Client: The target is a bacterial DUF4325 domain-containing protein: MRIELKKFGNNLSSRPAGKEAYLSARAYILPKDKNEKVEIDFTGVDVLTPSWADEFLTPIKKEFGDNLVLLPSNNVTIKSTLEFLEEIK
The starting nanobody, numbered sequentially, is: EVQLVESGGGLVQAGGSLRLFCAASGFTSPINTMAWLRQAPGKRREWVAMITSDGLAVYADSVKDRFTISRDNAKNTVSLQMNSLKPEDTAIYFCAASAPDPSRGGRLRWHWGQGTQVTVSS

The two are predicted to dock like this:
Amino acid sequence: MRIELKKFGNNLSSRPAGKEAYLSARAYILPKDKNEKVEIDFTGVDVLTPSWADEFLTPIKKEFGDNLVLLPSNNVTIKSTLEFLEEIK
Amino acid sequence: EVQLVESGGGLVQAGGSLRLFCAASGFTSPINTMAWLRQAPGKRREWVAMITSDGLAVYADSVKDRFTISRDNAKNTVSLQMNSLKPEDTAIYFCAASAPDPSRGGRLRWHWGQGTQVTVSS
Repeated sequence: MRIELKKFGNNLSSRPAGKEAYLSARAYILPKDKNEKVEIDFTGVDVLTPSWADEFLTPIKKEFGDNLVLLPSNNVTIKSTLEFLEEIK
Repeated sequence: EVQLVESGGGLVQAGGSLRLFCAASGFTSPINTMAWLRQAPGKRREWVAMITSDGLAVYADSVKDRFTISRDNAKNTVSLQMNSLKPEDTAIYFCAASAPDPSRGGRLRWHWGQGTQVTVSS
């Protein structure tokens, strides 16, 4: 399963929007089998903040563990946000 | 030795303003992103704002339009202008900076300061 985050917008910055995106993904996109791989595609996303990412990625990581795969990105806010979330856990 | 030193914290009345400063030293690689975090009593540490080396600034929802982050790349400093302060903004504010770490194949590593107290009374 590959999730294109750009389908939620180009500027992924607010905590409420991240929560809404997660609830939508849980209802309609995420596999019920927690052993299935979930790949996150950041292509087309201009901004990702820790607030949005914490509401969307954190619960998916909790549910899927090592089956959550974050595809690489050269976008500075995305790289900074992902490393930041690892540091504050 | 990498160091981040915050200053500018203090006591202020609700509706008031403060400006925080942070000086970074000891980095051997160019600083990629600088940030401010805060930790209120009894709460988890949360990010407040970050600014990239090319000047892209992003903010937490709770501070957007009230706080402004800025940086001086030549001096490796970052500041946070905090306007329209609320009691909910009371916290220890931490400066942070990320830079490539040669020992990790150039992956980003975050470094943190000790924090400065901001107290907003009603």

Consultant: Every structure and binding outcome here is a prediction, with no measurement behind it.

Client: Binder W110 in CDR3 rests against target S80, E83, F84 and E87. How would you characterise the outcome of W110M?

Consultant: Predicted binding is essentially unchanged, so the starting design remains the baseline. Methionine gives up target S80, keeps the other three and adds a backbone hydrogen bond to E83. The large ring seems dispensable.

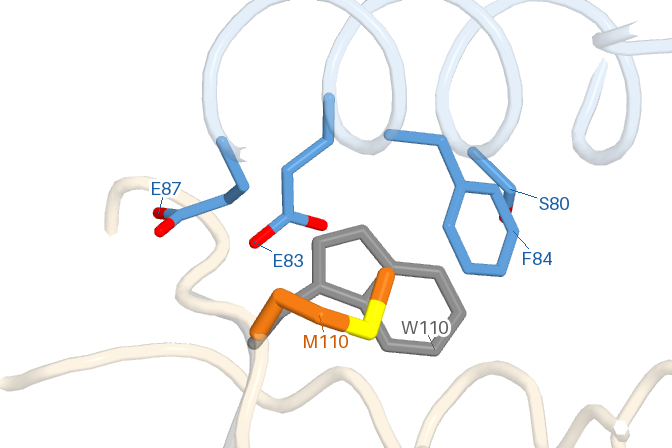
W110M is shown with the old side chain gray, the new one orange, and target S80, E83, F84 and E87 blue. These views use one predicted model apiece and draw its polar contacts as dashes; some don't hold up in repeat predictions, and the text doesn't count them.

Client: Binder V58 in CDR2 touches target T49. Summarise the consequence of V58E.

Consultant: Predicted binding is reduced, and valine stays. The mutant has no reliable pose, but a plausible cause is the cost of partly burying a charge where a nonpolar group sat.

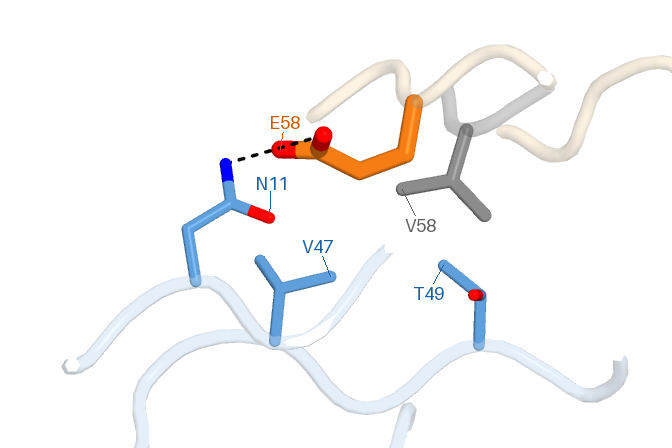
V58E is shown with target N11, V47 and T49.

Client: Binder T33 in CDR1 packs and hydrogen-bonds with target S80, while R104 in CDR3 grazes target E83. Can I order T33H with R104N without losing binding?

Consultant: No, binding is expected to drop, so neither is kept. The mutant cannot be placed with confidence. Histidine may be too bulky beside target S80, though either substitution could be responsible.

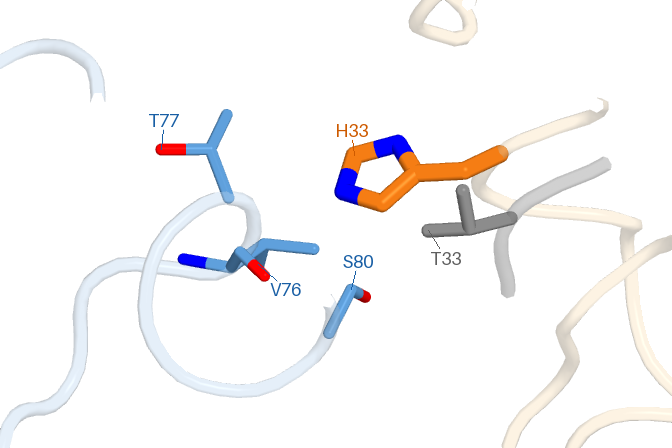
T33H is shown with target V76, T77 and S80.

Client: Binder N32 in CDR1 hydrogen-bonds to target S80. Is N32E likely to reinforce the interaction?

Consultant: Yes, the predicted gain is large, and this becomes the baseline. Glutamate loses that bond and only brushes target V76, but binder R107 now meets target E83, and the backbone of binder W110 bonds to target E87. The glutamate's own contacts don't explain the gain; attraction to target K79 is one possibility.

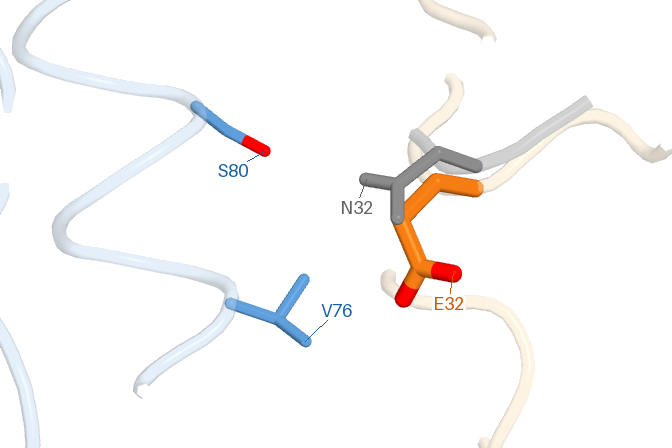
N32E is shown with target V76 and S80.

Client: Binder M50 and T52 in CDR2 touch target P50 and V76 respectively, and L108 in CDR3 touches target K79. Characterise the outcome of M50K, T52N and L108T together.

Consultant: Predicted binding is severely impaired, and the baseline stands. No dependable pose emerges. All three make packing residues more polar, which may spoil nonpolar contact, but their effects can't be separated.

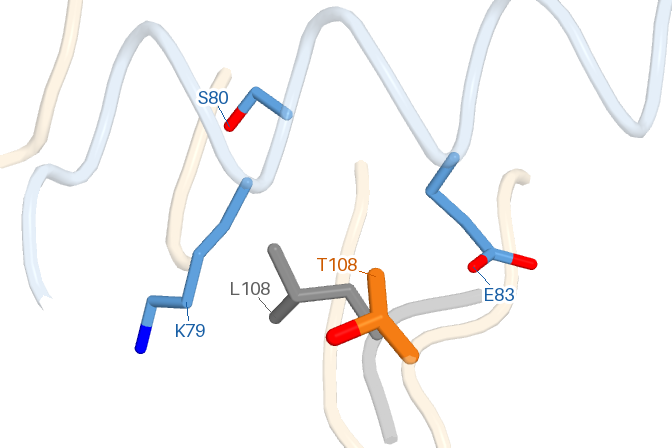
L108T is shown with target K79, S80 and E83, with the mutant laid onto the earlier design's pose.

Client: Binder E32 brushes target V76, binder M50 touches target P50, and R107 in CDR3 packs and forms a salt bridge with target E83. Summarise the consequence of E32Y, M50V and R107K.

Consultant: Predicted binding is greatly reduced, so none carries forward. The binding arrangement is uncertain. Losing the helpful glutamate is a reasonable suspect, as is shortening the methionine.

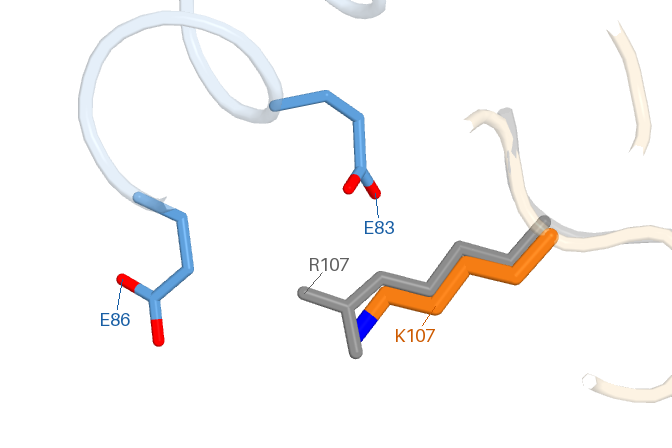
R107K is shown with target E83 and E86.

Client: Binder V58 still sits against target T49. Can I order V58L without worrying about binding?

Consultant: Yes, binding is predicted to improve, making this the baseline. Leucine keeps target T49 and also reaches V47 and T77. This patch seems to reward extra length when it is nonpolar, which would explain why glutamate fares differently.

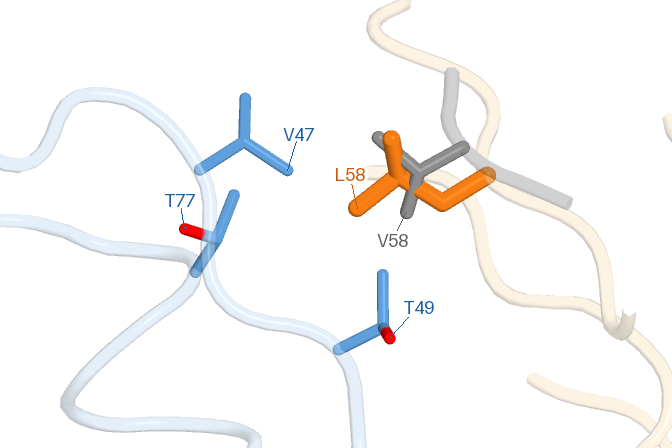
V58L is shown with target V47, T49 and T77.

Client: Binder S98 in CDR3 scarcely reaches target S80. Binder W110 covers target S80, E83, F84 and E87, with hydrogen bonds to S80 and E87. Are S98F and W110M likely to reinforce the interaction?

Consultant: Yes, it is predicted to strengthen, and both join the baseline. F98 lies against target S80, E83 and F84, while M110 touches target E83, F84 and E87, its backbone bonding to E83. Binder E32 gains a salt bridge to target K79, although binder R107 and W112 lose target E83 and F84 respectively. Since W110M alone is neutral in the starting design, the gain probably comes from phenylalanine covering the helix, perhaps using room that methionine frees.

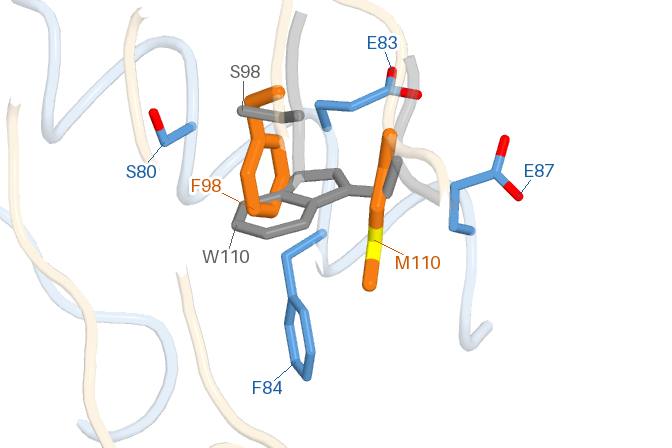
W110M and S98F are shown with target S80, E83, F84 and E87.

Client: Binder T33 packs and hydrogen-bonds with target S80; G55 in CDR2 and G105 in CDR3 make no lasting contact. Characterise the outcome of T33V, G55Q and G105P.

Consultant: Predicted binding is improved, and all three enter the baseline. V33 has no hydroxyl for that bond but packs against target V76 and S80, while Q55 and P105 stay out of steady contact. Binder E32 settles against target V76, and target E83 regains its bridge to binder R107 while losing binder M110. Better nonpolar packing or a proline-stiffened loop could be at work, but no substitution can be credited alone.

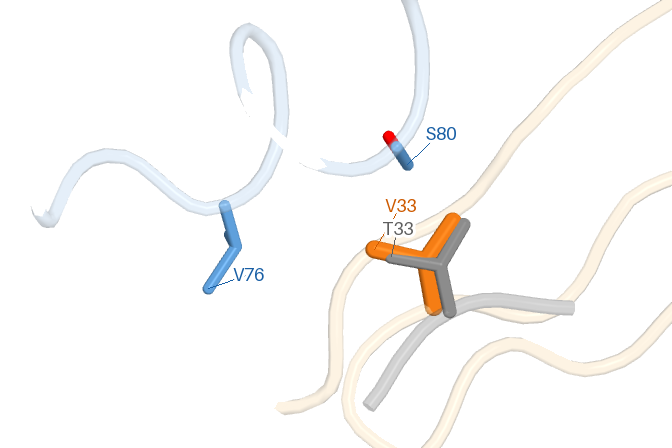
T33V is shown with target V76 and S80.

Client: The backbone of binder G106 in CDR3 hydrogen-bonds to target K79. Summarise the consequence of G106K.

Consultant: Predicted binding is about the same, so glycine stays. Lysine loses the bond and only skims target S73 and K79, suggesting that the bond contributes little.

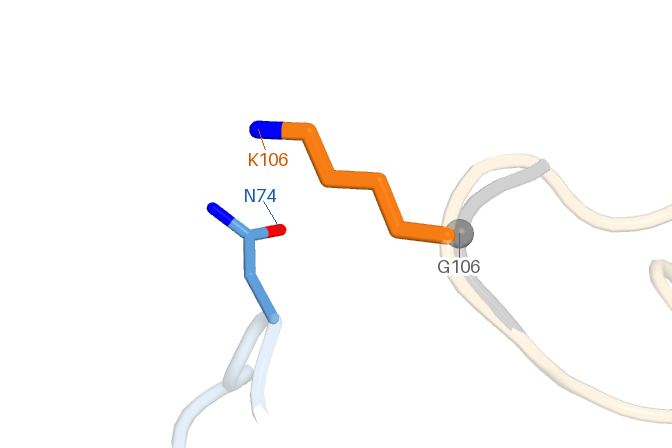
G106K is shown with target N74.

Client: Binder F98 lies against target S80, E83 and F84. Can I order F98V without losing binding?

Consultant: No, binding is expected to drop, and F98 stays. Valine reaches only target F84. Binder V33, A35 and M50 also gain that residue, but other contacts go, including binder R104's salt bridge to target E83. Valine is probably too short to span this part of the helix.

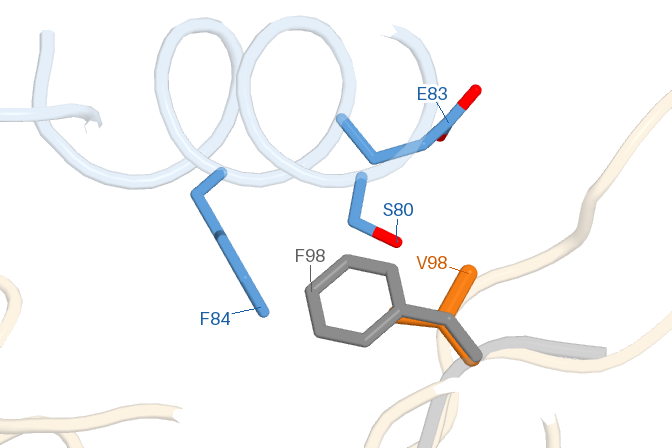
F98V is shown with target S80, E83 and F84.

Client: Binder S53 in CDR2 has no stable contact, and binder R107 forms a salt bridge with target E83. Are S53A and R107K likely to reinforce the interaction?

Consultant: No, the prediction leaves it much as it is, and neither is adopted. Neither new residue holds a target contact, so the bridge appears expendable.

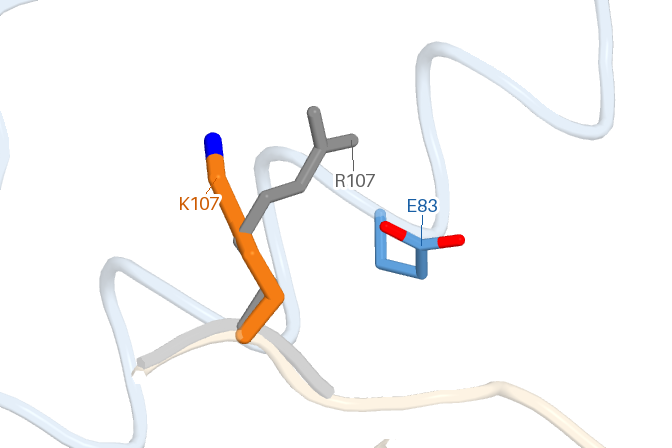
R107K is shown with target E83.

Client: Binder E32 touches target V76, binder F98 covers target S80, E83 and F84, and binder M110 meets target F84 and E87. Characterise the outcome of E32Y, F98L and M110W.

Consultant: Predicted binding is severely impaired, so the baseline holds. Y32 hardly reaches target V76, L98 loses target F84, and binder R104 loses its salt bridge. W110 recovers its broad contact, including a hydrogen bond to the backbone of target S80. That apparently cannot offset losing the glutamate and the phenyl ring, though the blame can't be apportioned.

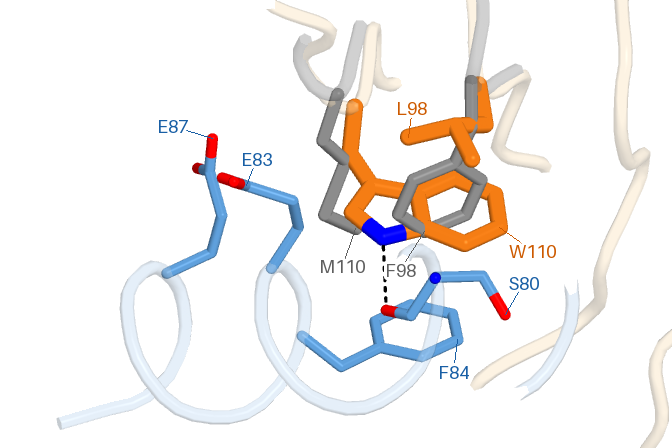
M110W and F98L are shown with target S80, E83, F84 and E87.

Client: Summarise the consequence of R107K alone, given that arginine's salt bridge to target E83.

Consultant: Predicted binding is practically unaltered, and arginine stays. Lysine only grazes target E83. This suggests that the earlier large loss with E32Y, M50V and R107K owes more to the other substitutions, although the baseline differs.

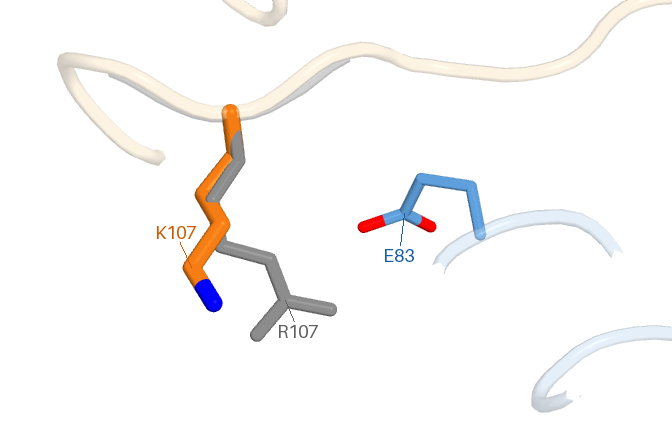
R107K is shown beside target E83.

Client: Can I order F98Y without worrying about binding? The phenylalanine contacts target S80, E83 and F84.

Consultant: No, predicted binding falls, so phenylalanine is retained. Tyrosine touches target K79, S80 and E83 but misses F84. Binder M50 and T52 lose target P50 and V76, and binder R104 loses its bridge. The added hydroxyl may displace the ring and disturb the neighbouring fit.

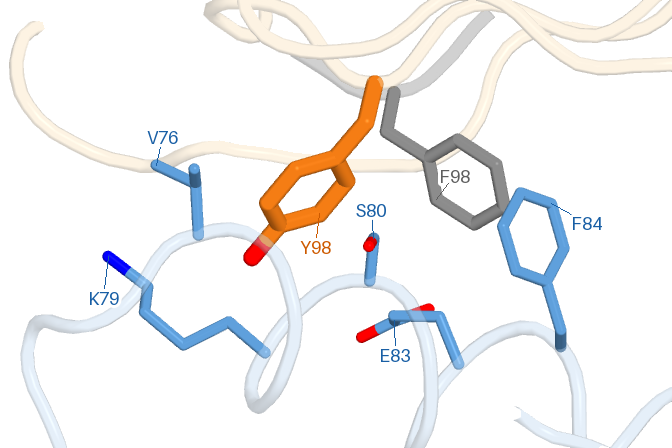
F98Y is shown with target V76, K79, S80, E83 and F84.

Client: Is R107F, replacing the arginine that pairs with target E83, likely to reinforce the interaction?

Consultant: No, it is predicted to stay about level, and the baseline is unchanged. Phenylalanine finds no steady partner, so this position seems not to need a positive charge.

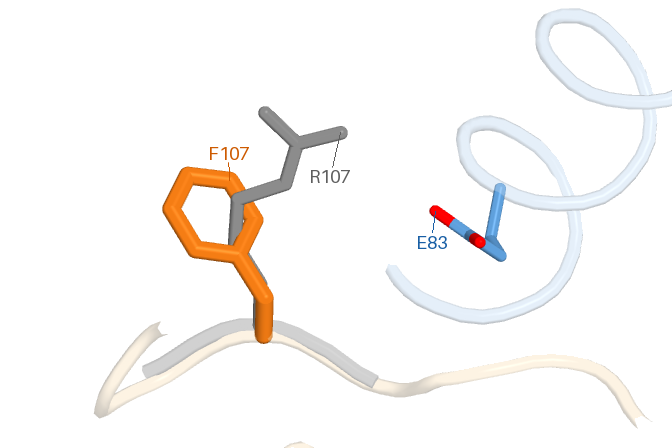
R107F is shown with target E83.

Client: Binder L58 touches target V47, T49 and T77, binder R107 pairs with target E83, and binder M110 meets target F84 and E87. Characterise the outcome of L58F, R107Q and M110G.

Consultant: Predicted binding is impaired, and none is kept. F58 retains the same partners, Q107 brushes target K79, and G110 barely reaches target E83. Because position 107 tolerates other changes, losing methionine's packing is a likelier cause, though crowding by F58 is also possible.

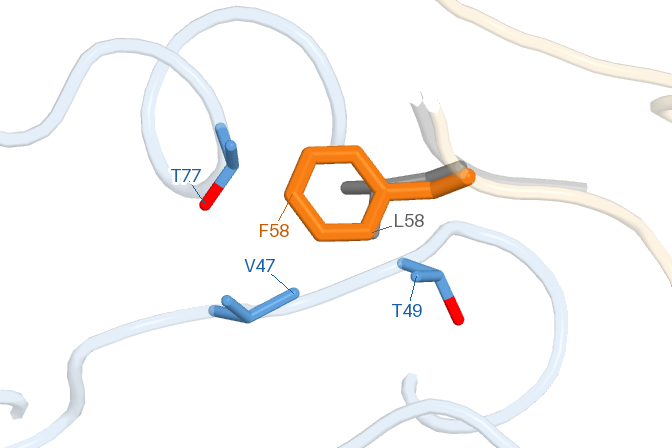
L58F is shown with target V47, T49 and T77.

Client: Binder G106 has its backbone bond to target K79. Summarise the consequence of G106E.

Consultant: Predicted binding is effectively unaltered, so glycine remains. Like lysine, glutamate loses the bond and just skims target S73 and K79. Tolerance of both charges suggests a largely solvent-exposed position.

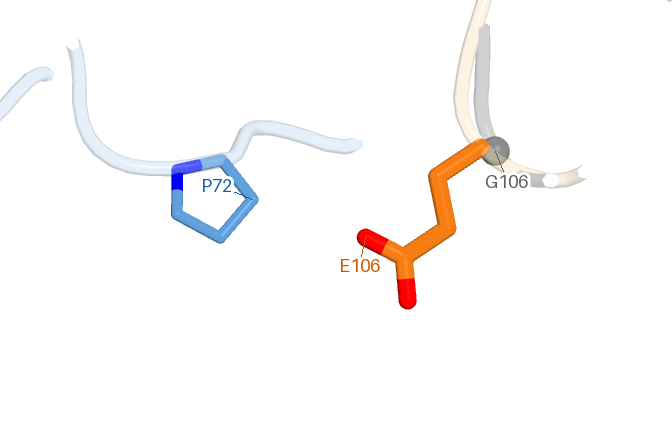
G106E is shown with target P72.

Client: Which design comes out best overall?

Consultant: The one carrying N32E, T33V, G55Q, V58L, S98F, G105P and W110M. It has a confidently modelled interface and is predicted to bind far better than the start. Its sequence is: EVQLVESGGGLVQAGGSLRLFCAASGFTSPIEVMAWLRQAPGKRREWVAMITSDQLALYADSVKDRFTISRDNAKNTVSLQMNSLKPEDTAIYFCAAFAPDPSRPGRLRMHWGQGTQVTVSS

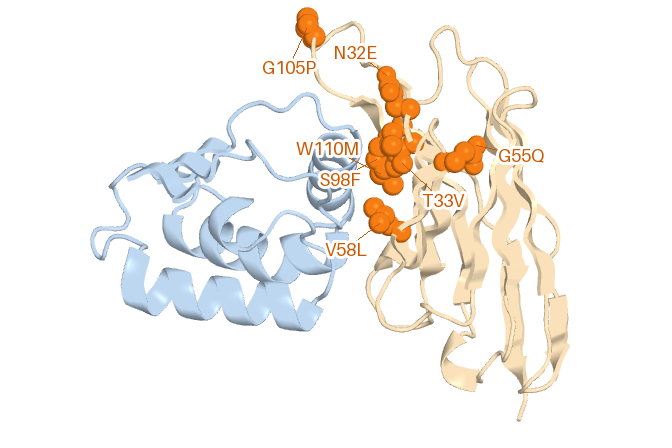
The whole final complex is shown with the target pale blue, the binder pale orange, and side chains that differ from the start as orange spheres.

Client: What does this target want from a binder?

Consultant: The predictions favor close, mostly nonpolar packing along the target helix from V76 to E87. Binder position 98 does best with phenylalanine, spanning target S80, E83 and F84, with methionine at binder 110 alongside. Glutamate at binder 32 gives the clearest single gain, though its mechanism is uncertain, and valine at 33 fits against target V76 and S80.

On the neighbouring patch, they favor leucine at binder 58 against target V47, T49 and T77. Binder M50 and T52 cover target P50 and V76. Framework W47, L37, R44 and D61 also contact the target, but no mutant tests them.

The predictions argue against glutamate at binder 58 and against valine or tyrosine at 98. Less directly, combined substitutions warn against tyrosine at 32, histidine at 33, replacing M50, making 52 and 108 more polar, or removing the side chain at 110. Binder 106 and 107 tolerate varied side chains, so their polar contacts appear to matter less than the central packing.